User: The target is a Vibrio tyrosine-type recombinase/integrase.

Target sequence: MKYIKFSNQPILESVVSEEALRKIPSLLKERHGRQMQNVWKFGIITGLRLNDMLGIKLEDISGDKLFVKSSKKRTTQRHEIFLPPEAKEIINSIKKEHPDSEYLFQSYPRWYKANKSLIKQSVDFAFKDVGKILNVPLTTHMMRQIHIINSLKTYTSSELAEALSSSYYVSKYSYLR

Starting binder: MSEEERELERVLEKMKRKYLAKLDGEPPDEDDPLTEAELQAIKNLPKENLREYRDFILEEVEQ

Computed backbone of the complex, before any changes:
Amino acid sequence: MKYIKFSNQPILESVVSEEALRKIPSLLKERHGRQMQNVWKFGIITGLRLNDMLGIKLEDISGDKLFVKSSKKRTTQRHEIFLPPEAKEIINSIKKEHPDSEYLFQSYPRWYKANKSLIKQSVDFAFKDVGKILNVPLTTHMMRQIHIINSLKTYTSSELAEALSSSYYVSKYSYLR
Amino acid sequence: MSEEERELERVLEKMKRKYLAKLDGEPPDEDDPLTEAELQAIKNLPKENLREYRDFILEEVEQ
């Protein structure tokens, strides 16, 4: 079968080194706290769009499933995403640290209690700050890009076909367990 | 481009749309499912072509 070129080059390889990628989680924690590190990790694990991820309520998580509706599409229908153990570890850590939160990523203003999610602008600011330190154009879209790269590296053709036949999204990591 | 290459490109484009829709949590498109033939074509993809899917899908995500 003839090789078909679909793109000019891999996007992450042209803008972010593997060494820089390894430094991002610790630098986010050091400069912007554990919550921002958890946003990065959870975004990579799930591949969710940032606004969808920031809208997650703890009531939407049941066992190893997260019930979500896409912000890109007007719908009342919710779909389930399977949570691999790494995502569940992050969720459990958040619940232990913040037992009264409504949102998985809740805003914690210093001077008052708020029942609001973390806002996108705070995440954008933190990623931009870390990107400047590492001299890379770090964006919140990169979490989803990395998720896709990791998922596609590990699929066989049969696993990809099976995933596409399913009525809902199943990450290879959660499926294989 | 041969007819086989055109058909493969069409299947890969449909696969990309289906994959991204699933990632977004969108309901299945009941009017345009992947056919048995299309699923078999995906199952038969060489390992080299799996590597190219990353770049093909990422091109759409960046827009």

Model: All structures and outcomes here are computed by a model, so real binding may differ.

User: The first design changes binder glutamate 26 to glutamine, leucine 34 to proline, isoleucine 42 to lysine and leucine 50 to valine. On the target, Glu26 grazes His79, Leu34 meets Leu164, Ile42 meets Leu160 and Ala161, and Leu50 meets Thr156 and Ser157. What is the predicted outcome?

Model: Impaired binding, with no reliable pose. A charge beside a hydrophobic patch may hurt, but no mutation can be singled out. The starting binder remains the parent sequence.

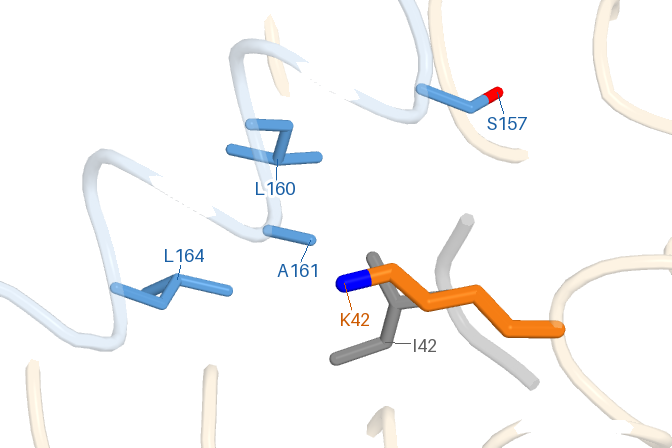
Isoleucine 42 to lysine near target Leu160 and Ala161, overlaid on the parent pose (old side chain gray, new orange, target residues blue). The close-ups each come from a single predicted structure, whose polar contacts are dashed; the description keeps to bonds found in a majority of the models.

User: Next come leucine 23 to lysine, glutamate 52 to arginine, phenylalanine 56 to tryptophan and leucine 58 to methionine. Their target contacts include Ile148 for both leucines, Tyr3 for Glu52 and Phe6 for Phe56. Does predicted binding drop?

Model: Yes, it drops, and the placement is uncertain. Lys23 may suit its largely nonpolar site poorly, though any of the four could be responsible.

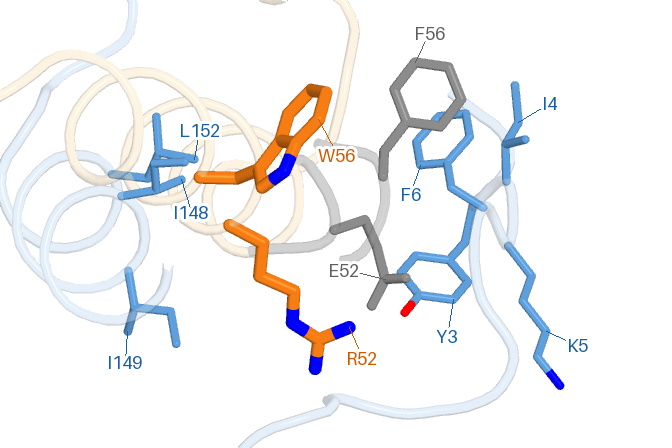
Glutamate 52 to arginine and phenylalanine 56 to tryptophan near target Tyr3 and Phe6, overlaid on the parent pose.

User: Consider leucine 39 to isoleucine, proline 46 to leucine, asparagine 49 to alanine and glutamate 62 to aspartate. Leu39 rests on target Ala161, Asn49 brushes target Met1 and Tyr3, and the others lack stable contacts. Keep or toss?

Model: Toss; predicted binding worsens, without a dependable pose. Those sparse contacts don't explain it.

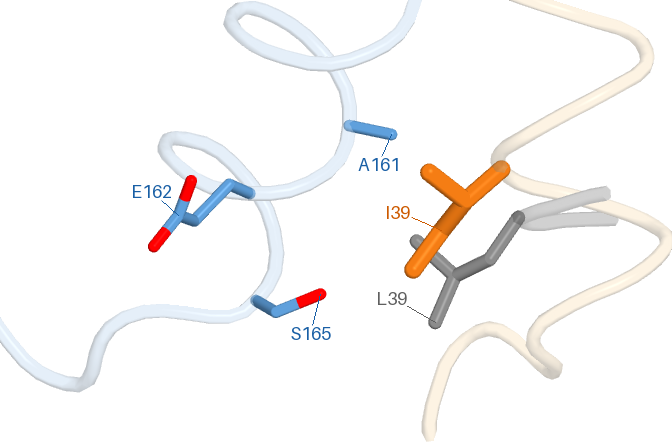
Leucine 39 to isoleucine near target Ala161 and Ser165, overlaid on the parent pose.

User: Phe56, in the binder's third helix, lies against target Phe6. Is phenylalanine 56 to methionine predicted to bind worse than the parent sequence?

Model: No, better, and it becomes the parent sequence. Met56 has no lasting contact, but the binder shifts, bringing its Tyr19 and Arg54 onto target Leu152. A slimmer, flexible side chain may allow better seating.

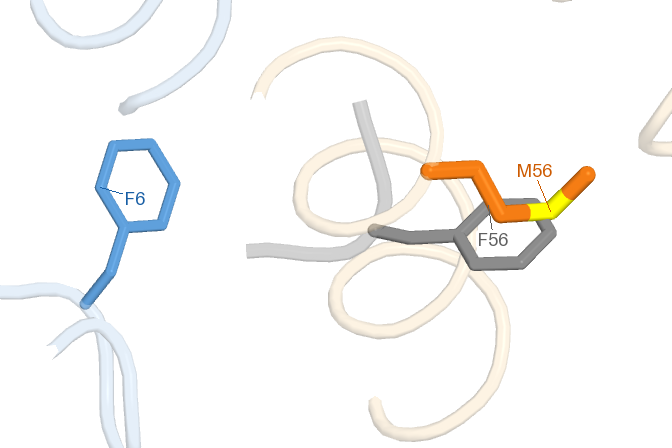
Phenylalanine 56 to methionine beside target Phe6.

User: The binder's loop residue Leu34 leans on target Leu164. What is the expected effect of leucine 34 to alanine?

Model: Very unfavourable: predicted binding suffers greatly, and no trustworthy pose emerges. Alanine is probably too short to cover Leu164 or brace the loop.

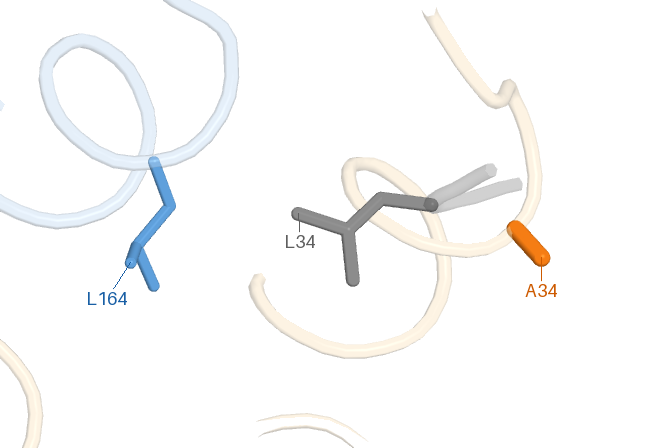
Leucine 34 to alanine near target Leu164, overlaid on the parent pose.

User: Binder Tyr53, in the third helix, touches target Leu160. Is predicted binding preserved with tyrosine 53 to phenylalanine?

Model: Preserved and improved, so this is the new parent sequence. Phe53 reaches both Leu152 and Leu160 of the target. Dropping the hydroxyl likely spares burying a polar group between leucines.

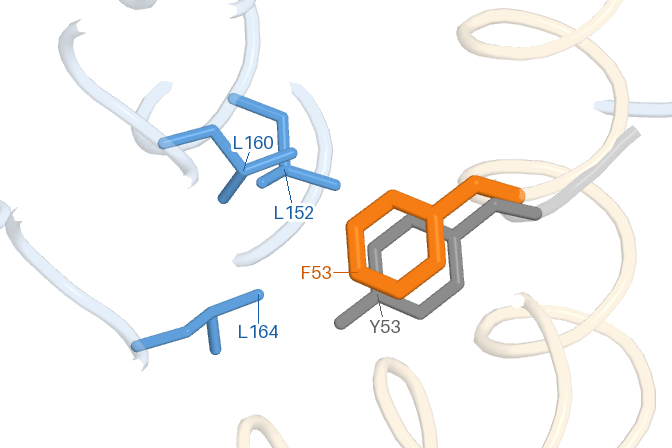
Tyrosine 53 to phenylalanine among target Leu152, Leu160 and Leu164.

User: Binder Asp55 only skims target Ser7. Characterise the predicted outcome of aspartate 55 to asparagine.

Model: Essentially unchanged binding, so the parent sequence stays. Asn55 finds no regular partner, and the charge seems to matter little here.

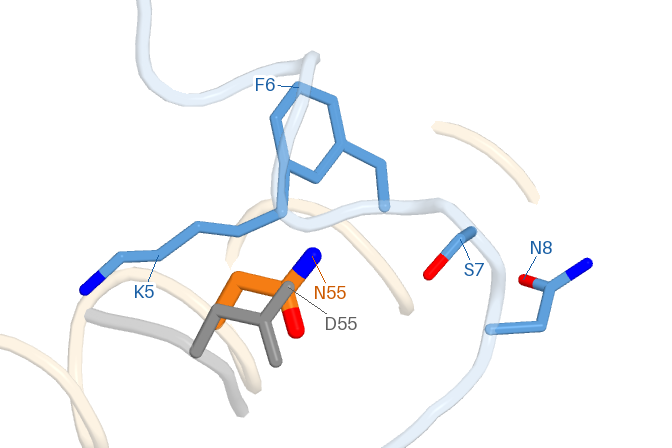
Aspartate 55 to asparagine near target Phe6 and Ser7.

User: Take tyrosine 19 to phenylalanine, leucine 50 to arginine, leucine 58 to glutamine and glutamate 62 to leucine. On the target, Tyr19 contacts Leu152 and Leu164, Leu50 contacts Ser157, Leu58 contacts Gln145, Ile148 and Ile149, and Glu62 grazes Gln145. Does modelled binding fall?

Model: Yes, steeply, with no credible pose. Making both leucines polar is a plausible cause, but the effects can't be separated.

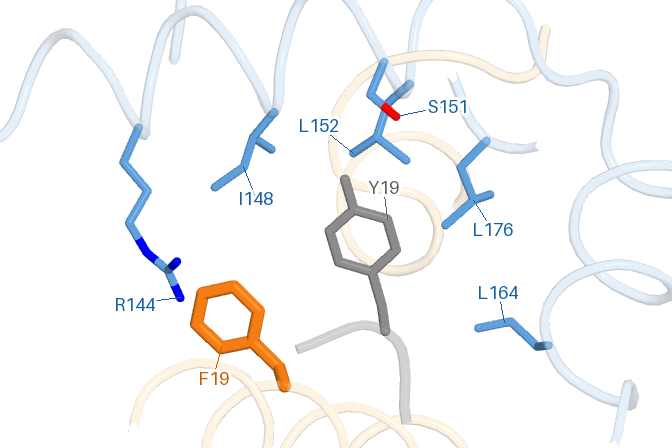
Tyrosine 19 to phenylalanine near target Leu152 and Leu164, overlaid on the parent pose.

User: What about tyrosine 19 to lysine alone, replacing the first-helix ring that lies on target Leu152 and Leu164? Keep or toss?

Model: Toss; predicted binding is far worse and the pose unresolved. Lysine probably covers those leucines poorly while bringing a charge among them.

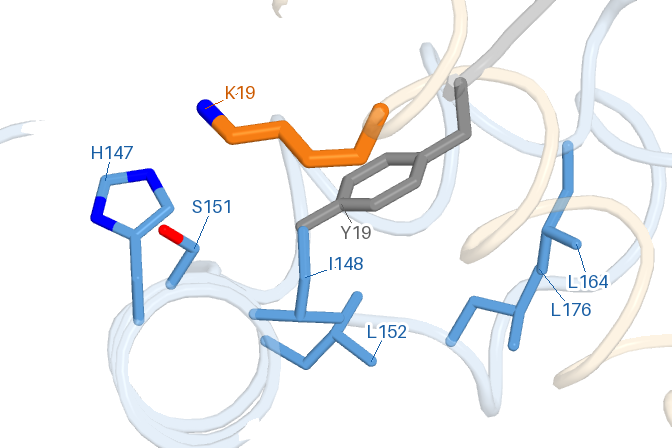
Tyrosine 19 to lysine near target Ile148, Leu152 and Leu164.

User: In the binder's second helix, Lys43 touches target Ala161, and its backbone hydrogen-bonds to target Ser157. Is lysine 43 to leucine expected to be worse than the parent sequence?

Model: Yes, worse. Leu43 keeps both interactions and adds target Ser158, so the contacts don't explain the decline. This position may prefer a polar side chain.

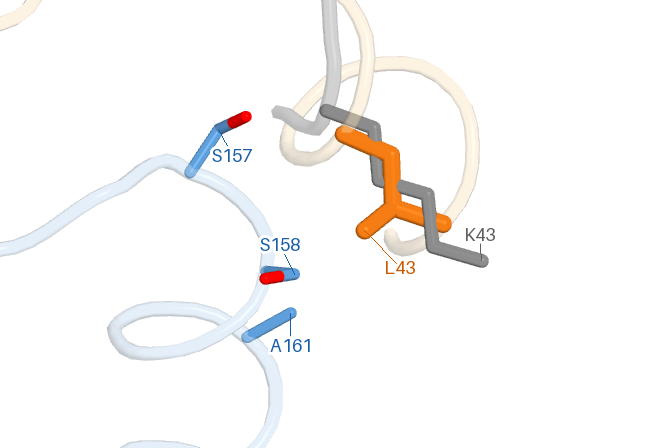
Lysine 43 to leucine beside target Ser157, Ser158 and Ala161.

User: The binder's loop residue Glu26 lightly touches target His79. What effect is predicted for glutamate 26 to serine?

Model: Neutral: binding is about the same, and the parent sequence stands. The pose moves, but Ser26 is just as loosely engaged, suggesting this side chain contributes little.

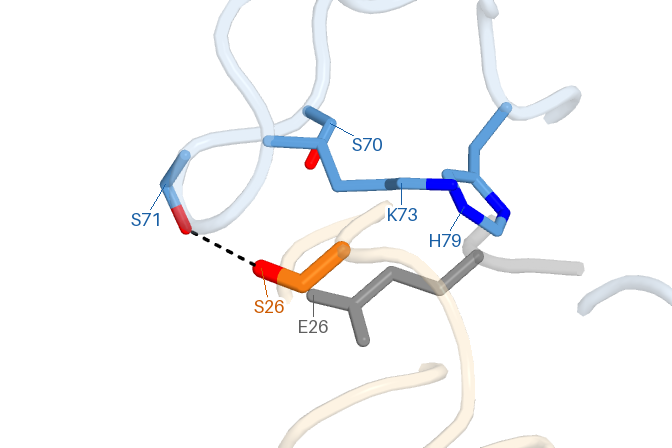
Glutamate 26 to serine near target Lys73 and His79.

User: Binder Leu58 nestles against target Gln145, Ile148 and Ile149. Does predicted binding survive leucine 58 to aspartate?

Model: No, it's sharply reduced. Asp58 hydrogen-bonds to target Gln145 and the backbone of target Leu12, but abandons the isoleucines. Those bonds apparently can't repay the lost hydrophobic packing.

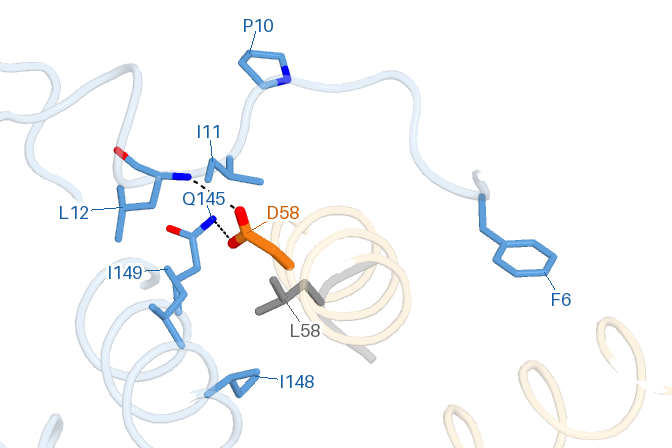
Leucine 58 to aspartate near target Leu12, Gln145, Ile148 and Ile149.

User: Binder Leu50, early in the third helix, sits on target Ser157. What outcome is computed for leucine 50 to histidine?

Model: Severely impaired binding, with no settled pose. Leucine's shape may matter here, which would fit the designs containing valine or arginine, though those carry other mutations.

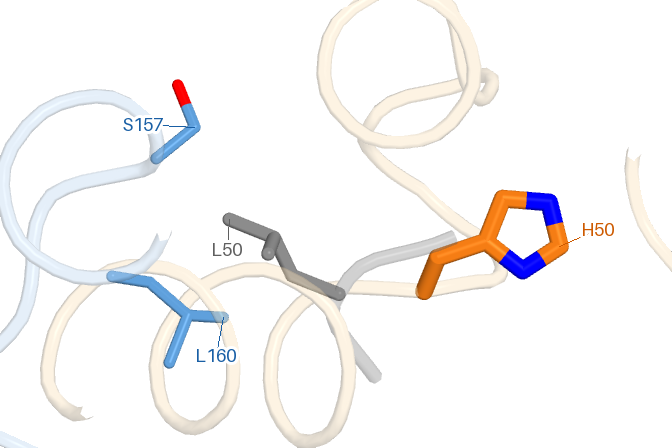
Leucine 50 to histidine near target Ser157 and Leu160, overlaid on the parent pose.

User: Now combine leucine 12 to arginine, alanine 41 to isoleucine, lysine 43 to arginine and aspartate 55 to asparagine. Binder Leu12 and Ala41 currently lack consistent contacts, Lys43 meets target Ser157 and Ala161, and Asp55 skims target Ser7. Does predicted binding drop?

Model: No, it climbs greatly, and all four enter the parent sequence. Arg12 lies on target Ile4 and Phe6 and hydrogen-bonds to the backbone of target Lys5 and Phe6. Ile41 meets target Lys2, while Arg43 makes only glancing contact. Asn55 hydrogen-bonds to the target backbone at Gln9, Pro10 and Leu12.

Gripping the target's N-terminal stretch likely explains the gain. No single mutation earns the credit, and Asn55, neutral alone, seems to need the others.

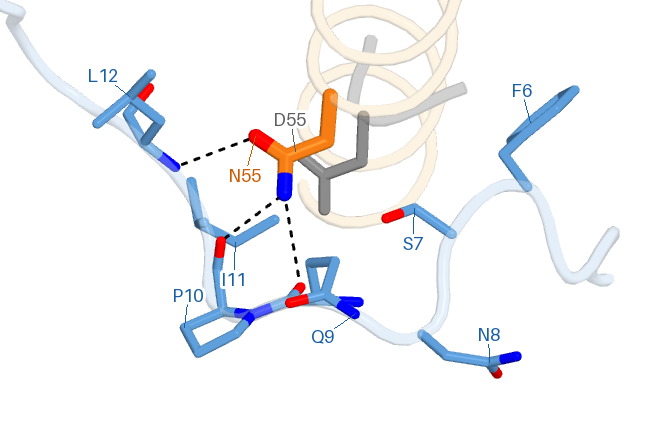
Aspartate 55 to asparagine beside target Gln9, Pro10, Ile11 and Leu12.

User: Near the binder's C-terminus, Glu62 now hydrogen-bonds to target Gln145. Glutamate 62 to threonine: keep or toss?

Model: Toss; predicted binding worsens markedly. Thr62 touches Gln145 without that bond, perhaps being too short. Distant contacts also go, including binder Glu4's salt bridge to target Lys2.

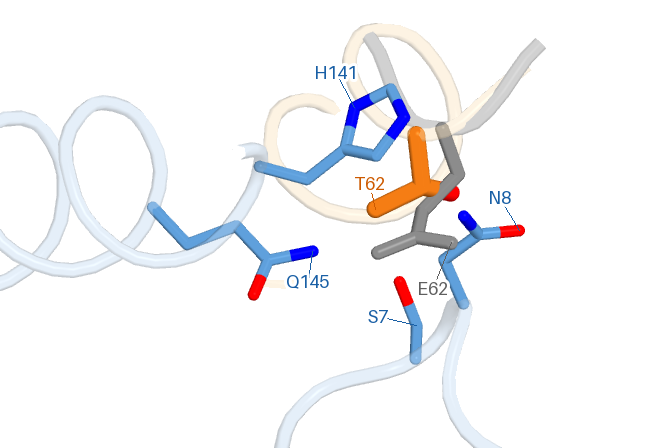
Glutamate 62 to threonine near target His141 and Gln145.

User: Binder Asn49 now fits against target Tyr3, Ile4 and Phe6, hydrogen-bonding to Ile4's backbone. Is asparagine 49 to aspartate predicted to be worse than the parent sequence?

Model: Yes, far worse. Asp49 disengages, and the binder's first helix loses contacts with target Lys2 and Ile4. Aspartate's side chain can't donate a hydrogen bond, and its charge probably suits these nonpolar neighbours badly.

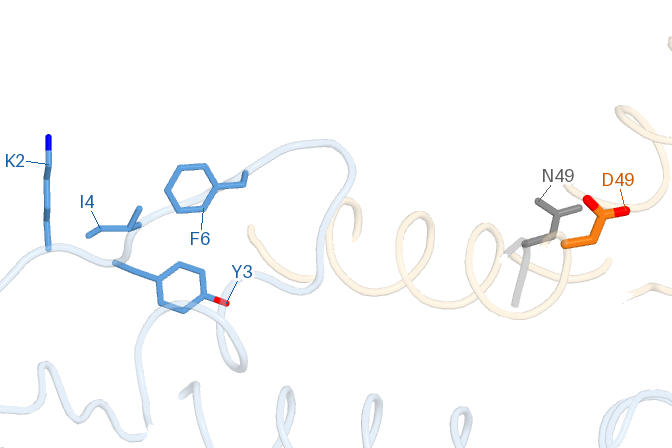
Asparagine 49 to aspartate near target Tyr3, Ile4 and Phe6.

User: Binder Glu59 hydrogen-bonds to target Ser7 and touches target Gln9. How is glutamate 59 to tryptophan expected to affect binding?

Model: Unfavourably: predicted binding suffers. Trp59 retains Gln9 but loses the Ser7 bond, and binder Leu45 and Glu52 let go of target Phe6. The bulky ring may displace that stretch.

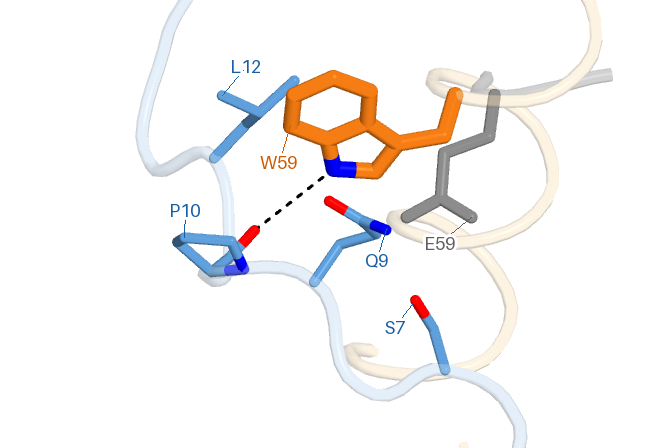
Glutamate 59 to tryptophan near target Ser7 and Gln9.

User: Which design is best overall, and what does this target want?

Model: The best carries Arg12, Ile41, Arg43, Phe53, Asn55 and Met56. Its interface is confidently modelled, and it is predicted to bind far better than the starting binder.

Final sequence: MSEEERELERVREKMKRKYLAKLDGEPPDEDDPLTEAELQIIRNLPKENLREFRNMILEEVEQ

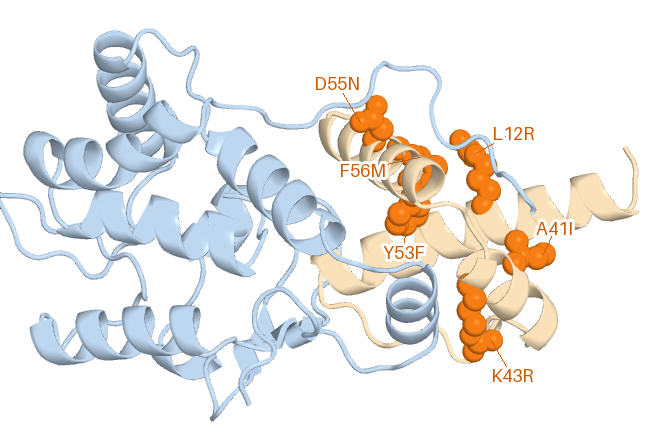
The final complex, with the target pale blue, the binder pale orange and side chains that differ from the start as orange spheres.

The predictions favour hydrophobic cover for the target's Ile148, Ile149, Leu152, Leu160 and Leu164: leucine at binder positions 34 and 58, tyrosine at 19 and phenylalanine at 53. They also favour leucine at 50 and methionine over phenylalanine at 56.

Along the target's N-terminal stretch, they favour side chains that hydrogen-bond to its backbone, namely binder Asn49 and, as part of a joint change, Arg12 and Asn55. Glutamates at binder positions 59 and 62 reach target Ser7 and Gln145. Binder Asp24 forms salt bridges with target Arg49 and Arg144, though no design tests it.

They disfavour lysine at binder position 19, aspartate at 49 or 58, alanine at 34, leucine at 43, histidine at 50, tryptophan at 59 and threonine at 62. Added contacts are no guarantee of better predicted binding, especially when they replace hydrophobic packing.